Side-chain changes in an antibody Fv modelled against a viral tektin

The target is tektin from an unclassified Prymnesiovirus, possibly just one domain of it: MPMMISQYNRYTTDAPTDIQKARWAYDVAAKNYADANKAISVRQNWVKVSNERGVSVALDLTAYIRARVEKEKLLDETKAIVAKENAGQTKSRIGSYISNYKLGKATKKVCDLEKTLRETIDVIEVTEMVLQRCNDRIEGNKNDLEEAIRDKERKNTTMIHAQDNLAEAKMDECQSRRWI

The starting Fv, with heavy chain (HC) and light chain (LC) each numbered sequentially: VH: QVQLQQSDAELVKPGASVKISCKASGYTFTDYAMHWAKQKPEQGLEWIGYIYPKSDMIKYNEKFKGKATLTADKSSSTAYMQLNSLTSEDSAVYFCKRSGGNHWGQGTTLTVSS VL: DIQMTQSPASLSVSVGETVTITCRASENAGFLLAWYQQKQGKSPQLLVYAVSDLADGVPSRFSGSGSGTQYSLKINSLQSEDFGSYYCQHKKEGALTFGGGTRLEIK

In silico complex, binder last:
């Protein structure tokens, strides 16, 4: 609550009321300006935190993409081994056993690589969506910060006008009392 | 902009085969799997399978093995689904869907009628 | 293969009400769980991915939650444009599993 107007009644009924109104308006404007500064600090923190999360997700995505590329290369190489062993099978009993062993080993490796590649692709797809959401959140937070800064500037202007009005009310009261 | 354009509606006789296409644009076709799903009138979605074009890695829902065959043409960025030995139970809308994100084809209505 | 049991199968509600749709998985479904909305005659549209993350353009009245074998989609303050069908979807090793669907009708 602003200061009680009754503290100024000893000069004139109207003049102390005018000073108290101007003082109350200044106190409100100063409070609003202080609150606007706190809002800026909060939004600066939101930008910082959201940016840190976005960087972390982007690094994870990069690592997953590298893993995908490595697995794709190894899968291609292993499939080439399977194709070679299929084409090179012999009719001898010993040659057939050796070729079947190599083929079975390479075929199992293809299966294992495809499983891990599917899992890696699944994680990449979700991580890409999470990264996009992080980037949208960063942009939204930056826009909110810009608006909070503009709001502070408006409230600073209001506070300056209220300060000037208070100074004028004090000056008018001083002059009026000199002639009374 | 990601776009998936499916081939036109088909009306076919029982026992025939059909090949539905899904032409992709707006992204690197080989970097994402292409899924297919079936939806009978006023019923739910049923996953058929997917193909990962970069390595020709394919996976089918067990229910659709022998019914559906998935292929992809990298040069035209087009995925295909062939349905064999058609019966009235195959009458449905079929969708292609790119893996990752919200990218669906418009659907292809298949009607199997004698 | 994982099984997804979605409930209820249909629901008739008024604008402004709050709706909860559930999916129960036969095993731990993890975080690769999504929700789709489908209008009649249209392709499904993504609402929620990674259990709780809203897709682009989805209103904040939609929310997803859950873990393990129980997942939910909540619609607060239902709007007339929210009627249609809703599906949960799980992904494992590339394979998709859809819930049976929930038809949401405006009373």
């Amino acid at each position: 609550m602003p200061m009680m107007i009754s503290q100024y009644n000893r000069y004139t009924t109207d003049a102390p009321t005018d000073i108290q109104k101007a003082r109350w308006a200044y106190d409100v404007a100063a409070k609003n300006y202080a609150d606007a500064n706190k809002a800026i600090s909060v939004r600066q923190n939101w930008v910082k935190v959201s940016n840190e999360r976005g960087v972390s997700v982007a690094l994870d995505l990069t690592a997953y993409i590298r893993a995908r590329v490595e697995k794709e290369k190894l899968l291609d190489e292993t499939k080439a081994i399977v194709a070679k062993e299929n084409a090179g099978q012999t009719k001898s009993r010993i040659g057939s056993y050796i070729s079947n062993y190599k083929l079975g080993k390479a075929t199992k490796k293809v299966c294992d690589l495809e499983k891990t590649l599917r899992e890696t692709i699944d994680v990449i797809e979700v991580t890409e969506m999470v990264l996009q959401r992080c980037n949208d959140r960063i942009e939204g937070n930056k826009n909110d910060l810009e608006e909070a800064i503009r709001d502070k500037e408006r409230k600073n202007t209001t506070m300056i006008h209220a300060q000037d009005n208070l100074a004028e009310a004090k000056m008018d009261e001083c002059q009026s009392r000199r002639w009374i | 902009q990601v776009q998936l354009q499916q081939s036109d509606a088909e009306l076919v006789k029982p026992g025939a085969s059909v090949k539905i296409s899904c032409k992709a644009s707006g992204y690197t076709f080989t970097d994402y799997a292409m899924h297919w799903a079936k939806q009978k009138p006023e019923q739910g979605l049923e996953w058929i399978g997917y193909i990962y074009p970069k390595s020709d890695m394919i996976k089918y829902n067990e229910k659709f093995k022998g019914k559906a065959t998935l292929t992809a043409d990298k040069s035209s960025s087009t995925a295909y689904m062939q349905l064999n030995s058609l019966t009235s139970e195959d009458s449905a809308v079929y969708f292609c869907k790119r893996s990752g994100g919200n990218h669906w084809g418009q659907g292809t209505t298949l009607t199997v009628s004698s | 293969d994982i099984q997804m049991t979605q409930s209820p199968a249909s629901l008739s509600v008024s604008v402004g009400e709050t709706v909860t749709i559930t999916c129960r998985a036969s095993e731990n479904a993890g975080f690769l769980l999504a929700w789709y909305q489908q209008k009649q005659g249209k392709s499904p549209q993504l609402l929620v991915y990674a259990v709780s993350d809203l897709a682009d353009g989805v209103p904040s009245r939609f929310s997803g939650s859950g873990s393990g074998t129980q997942y939910s989609l909540k619609i607060n303050s239902l709007q007339s444009e929210d009627f249609g069908s809703y599906y949960c979807q799980h992904k494992k090793e590339g394979a998709l599993t859809f819930g049976g669907g929930t038809r949401l009708e405006i009373k």

All structures and outcomes here were computed with a structural model, and none has been verified by measurement.

Trial 1, HC G100F + LC Y49E, was predicted to bind far more weakly than the starting design. HC G100 had only grazed target E125, while the framework residue LC Y49 lay against target M129 and V130 and hydrogen-bonded to the M129 backbone. The variant could not be placed reliably. A carboxylate would be a poor cover for that hydrophobic patch, but the bulky phenylalanine may also have contributed. The starting sequence remained the working design.

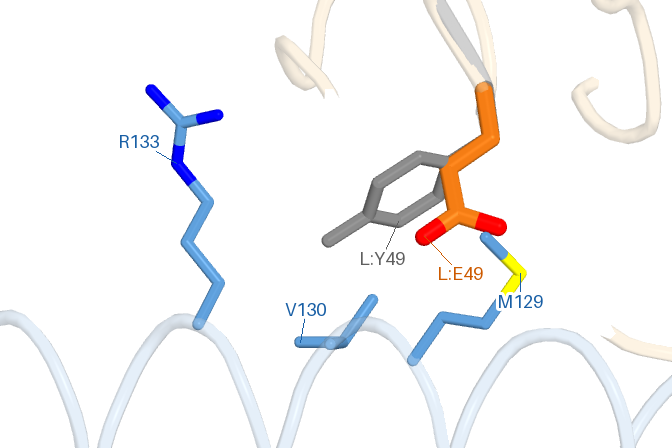
LC Y49E, laid onto the earlier pose near target M129, V130 and R133, with the old side chain gray, the new one orange and target residues blue. The close-ups each come from a single predicted structure, whose polar contacts are dashed; a bond that most other predictions lack is treated as absent in the text.

In trial 2, HC K54P + HC S99R was predicted to diminish binding greatly and was dropped. HC K54 in CDR-H2 had formed a salt bridge with target E72, and HC S99 in CDR-H3 a hydrogen bond with target E125. No dependable pose emerged. Proline removes the charge and constrains the loop, while arginine, though complementary to glutamate, may need more room than the serine site offers.

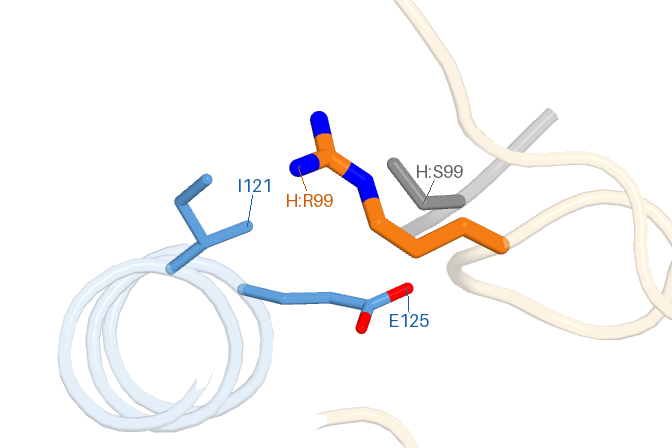
HC S99R beside target I121 and E125.

Trial 3 combined HC Y32R + LC Y49A, which was predicted to bind more weakly and was not kept. In CDR-H1, the arginine turned the tyrosine's hydrogen bond with target E128 into a salt bridge. The LC alanine still touched target M129 but lost V130 and the backbone hydrogen bond. One plausible reading is that the new charge pair could not compensate for the missing LC ring.

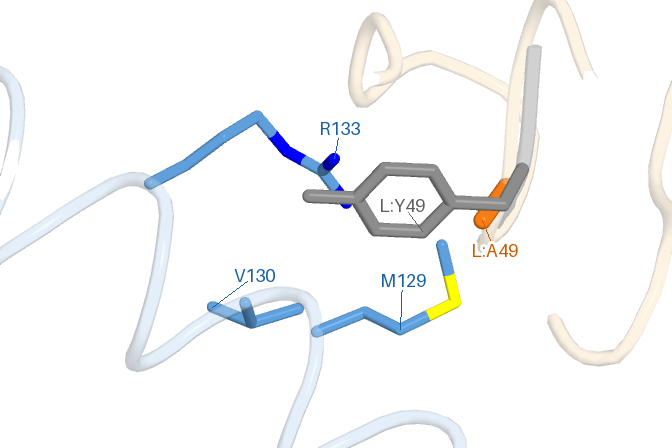
LC Y49A with target M129, V130 and R133.

LC K91R, in trial 4, was also predicted to diminish binding, so the lysine stayed. This CDR-L3 residue had rested against target D122 and formed a salt bridge with target E125. Arginine bridged to both acids, so the contacts do not explain the loss. An extra salt bridge in a model is no guarantee of a better design.

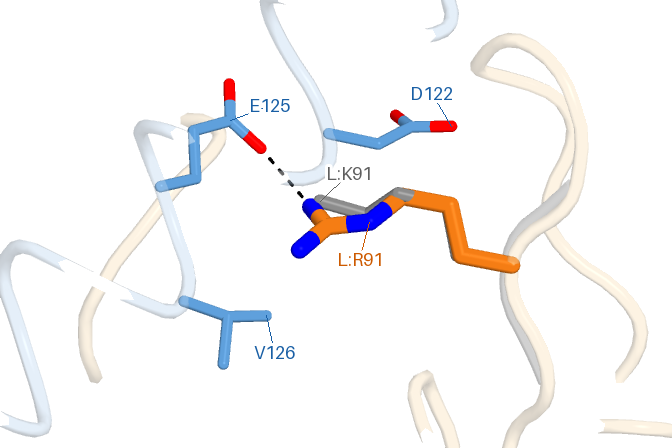
LC K91R among target D122, E125 and V126.

Trial 5 made HC D31G, with essentially no change in predicted binding. The CDR-H1 aspartate had only brushed target R68, and glycine made no lasting contact, suggesting there was little to lose at this edge. The working design was unchanged.

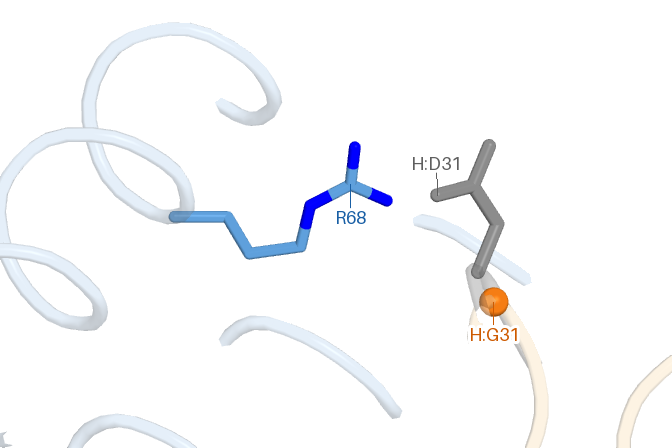
HC D31G near target R68.

For trial 6, HC S55T + LC Y49N, the prediction was much weaker binding, and the pair was discarded. HC S55 in CDR-H2 had made a hydrogen bond involving backbone with target K79. The variant had no trustworthy pose. Asparagine can hydrogen-bond but lacks the reach and flat surface that LC Y49 offered target M129 and V130. That fit the earlier losses involving this tyrosine, although each came with a second substitution.

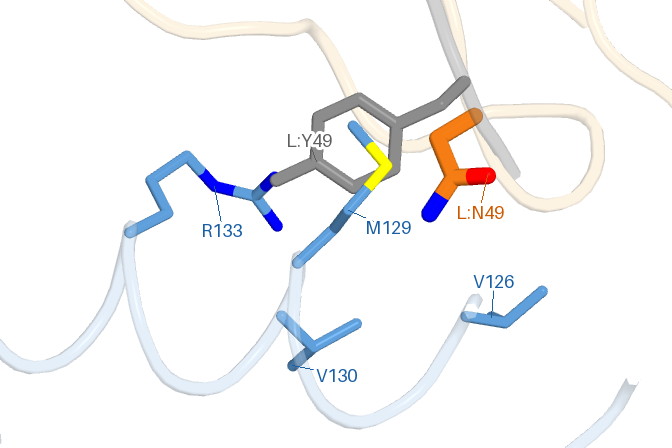
LC Y49N with target V126, M129, V130 and R133.

Trial 7, HC Y32I + LC D53N, was predicted to diminish binding sharply and was set aside. HC Y32 had hydrogen-bonded to target E128, which an isoleucine side chain cannot do. LC D53 in CDR-L2 had lain against target R133, and asparagine kept its shape without its charge. With the variant's position uncertain, this trial alone could not separate the two effects.

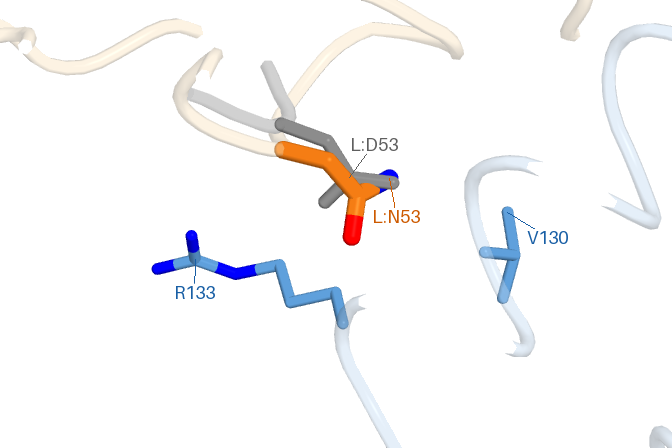
LC D53N beside target V130 and R133.

In trial 8, HC K54A + LC L32R was predicted to bind far more weakly and was likewise rejected. Alanine removed the charge that had paired with target E72. In CDR-L1, arginine replaced a leucine nestled against target D122 and V126, bringing a long, charged group to a partly hydrophobic spot. Either could have hurt, and the model gave no reliable complex to inspect.

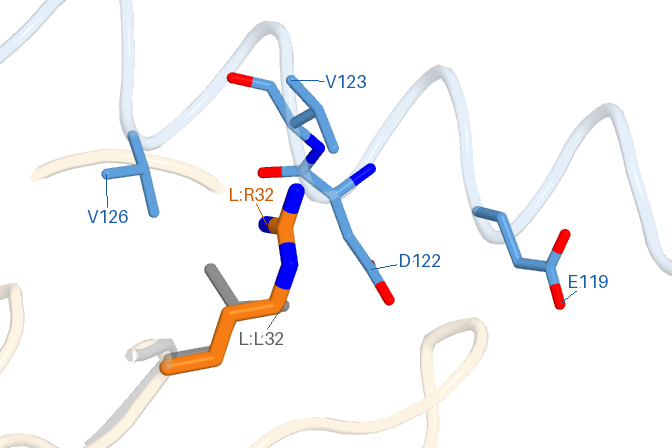
LC L32R, laid onto the earlier pose, with target E119, D122, V123 and V126.

Trial 9 took LC D53N alone, and predicted binding stayed about the same, so it was not adopted. The asparagine hydrogen-bonded to target R133. Elsewhere, HC D31 gained a salt bridge with target R68 and HC Y32 settled against target E128, while LC Y49 lost target V130 and LC L54 lost its backbone hydrogen bond to R133. This tolerance suggested that the damage in trial 7 came from HC Y32I, alone or through the combination.

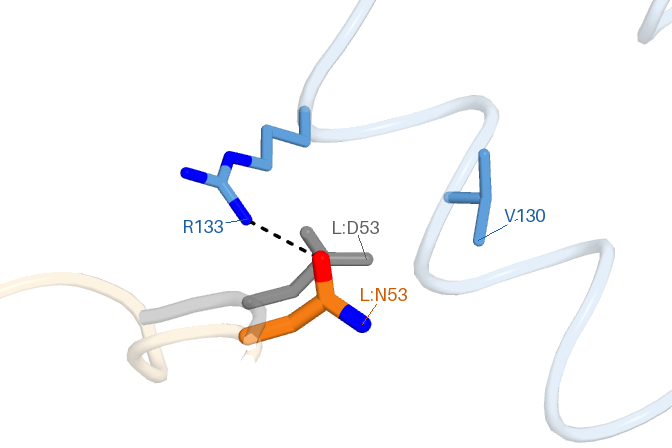
LC D53N with target V130 and R133.

Trial 10, HC Y50G + LC D56Q, was predicted to boost binding and became the working design. In CDR-H2, glycine gave up the tyrosine's packing and hydrogen bond with target R118. In CDR-L2, LC D56 had sat close to target D136, acid against acid, whereas neutral glutamine merely skimmed it. HC K59 also ceased to sit near the like-charged R118, LC K91 gained a salt bridge with target D122, and HC Y32 leaned against target E128. Relief of charge repulsion is a reasonable explanation, though neither substitution was tested alone.

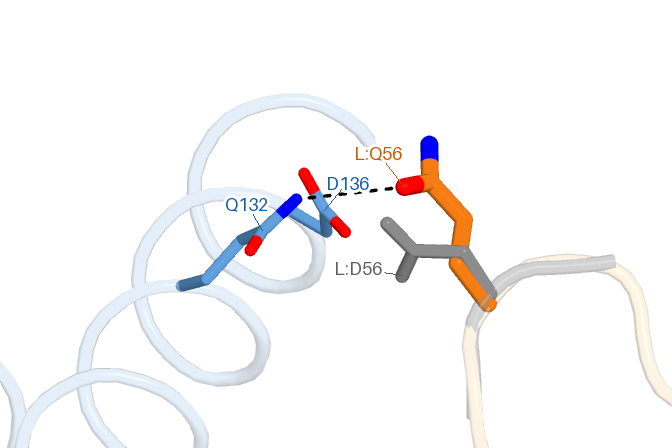
LC D56Q near target Q132 and D136.

With LC K92I in trial 11, the design was predicted to bind more weakly, and the lysine was retained. Both side chains made only glancing contact with target D122. However, LC E93 lost its backbone hydrogen bond to D122, and LC Y49 slipped off target V130. The branched isoleucine may have shifted CDR-L3, or the positive charge may have been useful near this acidic surface.

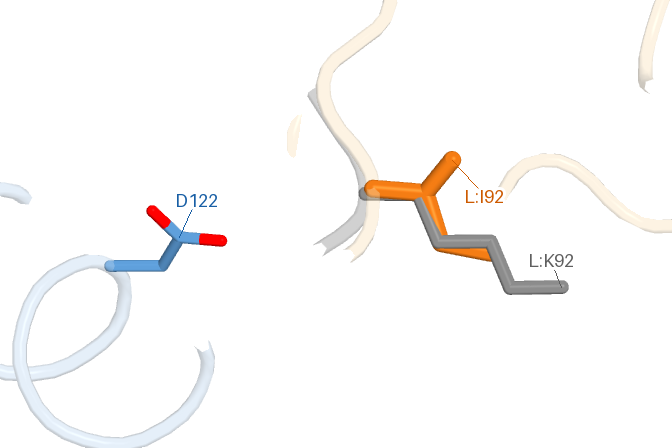
LC K92I beside target D122.

Trial 12, HC Y52K + HC G100H, was predicted to diminish binding severely and was not carried forward. HC Y52 in CDR-H2 had hydrogen-bonded to target E72 and covered target I121, while HC G100 lay at the fringe of target E125 and M129. The Fv now took a different pose. Its lysine met target D164, N165 and E168, forming a salt bridge with the last, and its histidine met target M171, D172 and Q175. Those contacts said little about how either residue suited the original site.

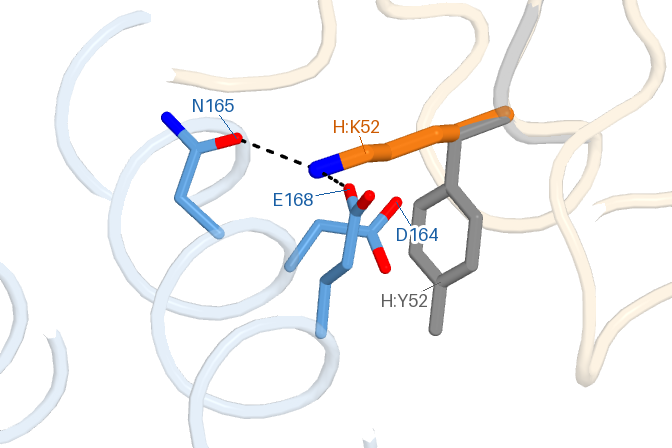
HC Y52K with target D164, N165 and E168, the old binder laid onto the new pose.

Trial 13, HC G50Y + HC G100K, was predicted to bind more tightly and became the working design. The restored tyrosine lay against target R118 again. The lysine ran along target E125 and M129 and formed a salt bridge with target E128, which lost its contacts with HC Y32. HC Y52 switched its hydrogen bond from target E72 to R68, LC L32 reached target V123, and LC E93 gained a backbone hydrogen bond with target E119.

A flexible, positively charged chain plausibly suits HC position 100 better than the rings in trials 1 and 12, but all three came with another substitution. The gain also showed that glycine at HC position 50 was not essential for improvement.

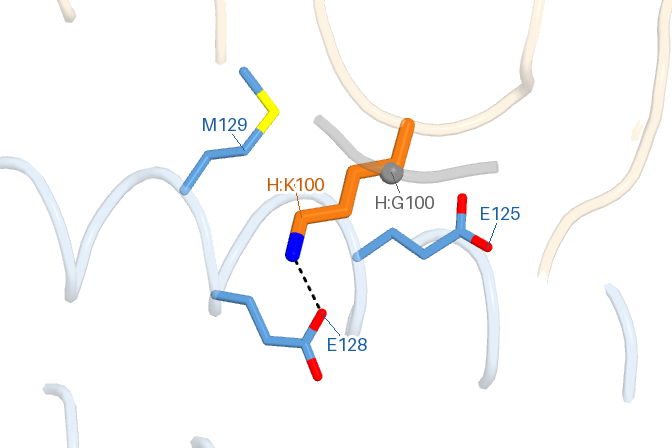
HC G100K with target E125, E128 and M129.

In trial 14, HC Y50E + LC L32W was predicted to bind much more weakly and was dropped. HC Y50 had rested on target R118, and LC L32 had fitted against target D122, V123 and V126. No convincing pose remained. Glutamate might in principle pair with R118, and this tyrosine had been dispensable in trial 10, so crowding by the large tryptophan is a reasonable but unproven suspect.

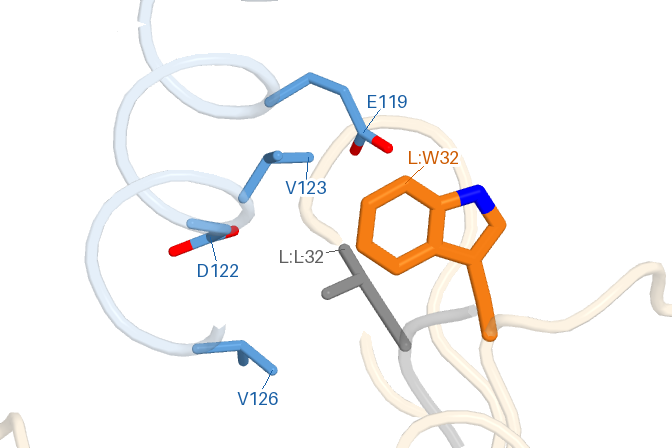
LC L32W, laid onto the earlier pose, among target E119, D122, V123 and V126.

Trial 15 introduced HC S55R, which was predicted to boost binding and joined the working design. By then the serine had no persistent contact with the target. Arginine reached target D76 to form a salt bridge, and HC M57 gained contact with target R118. As the only substitution, it could take the credit, probably because its length and charge let it engage an acid beyond the serine's reach.

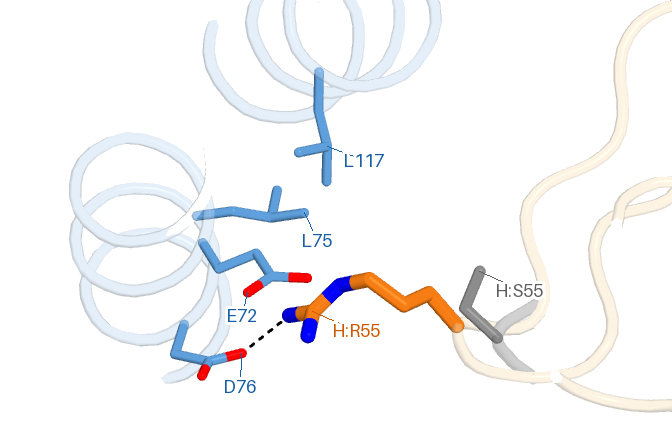
HC S55R with target E72, L75, D76 and L117.

For trial 16, HC R55D + LC E93R, predicted binding was far weaker, and the working design stood. Aspartate put a negative charge where arginine had paired with target D76. In CDR-L3, arginine replaced a glutamate that lay against target K115 and made a backbone hydrogen bond with target E119. The model could not position the variant with confidence, but both reversals risked setting like charges together.

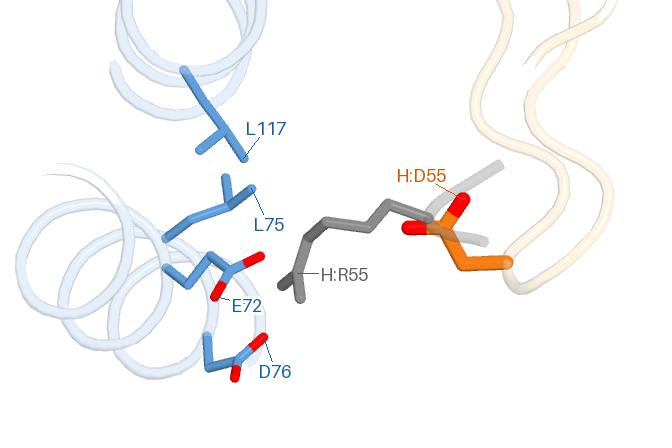
HC R55D, laid onto the earlier pose, near target E72, L75, D76 and L117.

Trial 17, HC D31S, left predicted binding about level and was not kept. Aspartate and serine alike only grazed target E125. As with glycine in trial 5, this position seemed too peripheral to matter much.

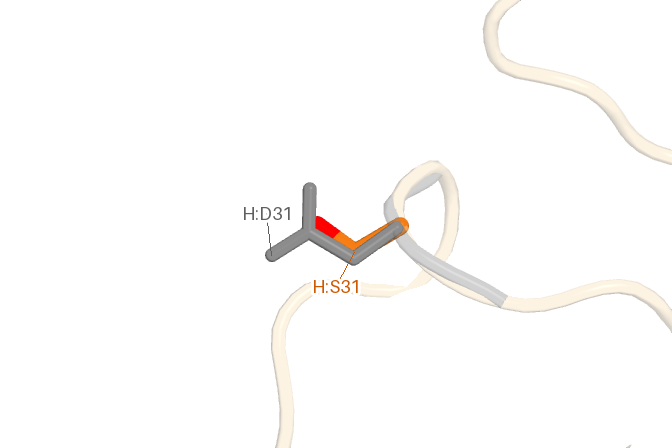
HC D31S, with no target residue close enough to be drawn.

The best design overall came from trial 15 and differed from the start by HC S55R + HC G100K + LC D56Q. It had a confidently modelled interface and was predicted to bind far more tightly than the starting Fv.

Its sequence was: VH: QVQLQQSDAELVKPGASVKISCKASGYTFTDYAMHWAKQKPEQGLEWIGYIYPKRDMIKYNEKFKGKATLTADKSSSTAYMQLNSLTSEDSAVYFCKRSKGNHWGQGTTLTVSS VL: DIQMTQSPASLSVSVGETVTITCRASENAGFLLAWYQQKQGKSPQLLVYAVSDLAQGVPSRFSGSGSGTQYSLKINSLQSEDFGSYYCQHKKEGALTFGGGTRLEIK

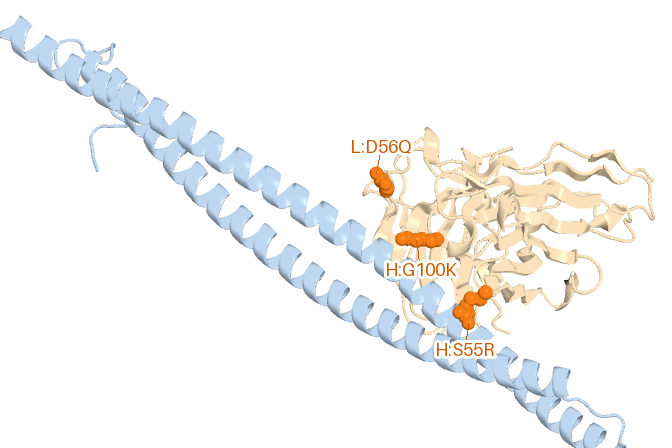
The whole final complex, with the target pale blue, the binder pale orange and side chains that differ from the start as orange spheres.

For this helical surface, the predictions favor long, positively charged side chains that reach the target's acids: arginine at HC 55 for target D76, lysine at HC 100 for target E128, and lysine rather than arginine at LC 91 for target D122. They also favor keeping lysine at LC 92 and, less certainly, neutral glutamine at LC 56 near target D136. Positive charge was not favored everywhere, since the final model retained LC D53 and LC E93 against target R133 and K115, and the small HC S99 hydrogen-bonded to target E125.

Around those charges, the predictions favor preserving the hydrophobic contacts: LC Y49 on target M129 and V130, LC L32 on target V123 and V126, and LC F31 on V126. HC Y32, Y50, Y52 and M57 added packing against target E125, R118, I121 and E114, respectively, while HC 31 tolerated small replacements. The changes to avoid, mostly inferred from paired substitutions, are removing the ring at LC 49 or HC 32, enlarging LC 32 or HC 99, putting a ring at HC 100, replacing HC Y52 or K54, and placing a charge beside a like charge on the target.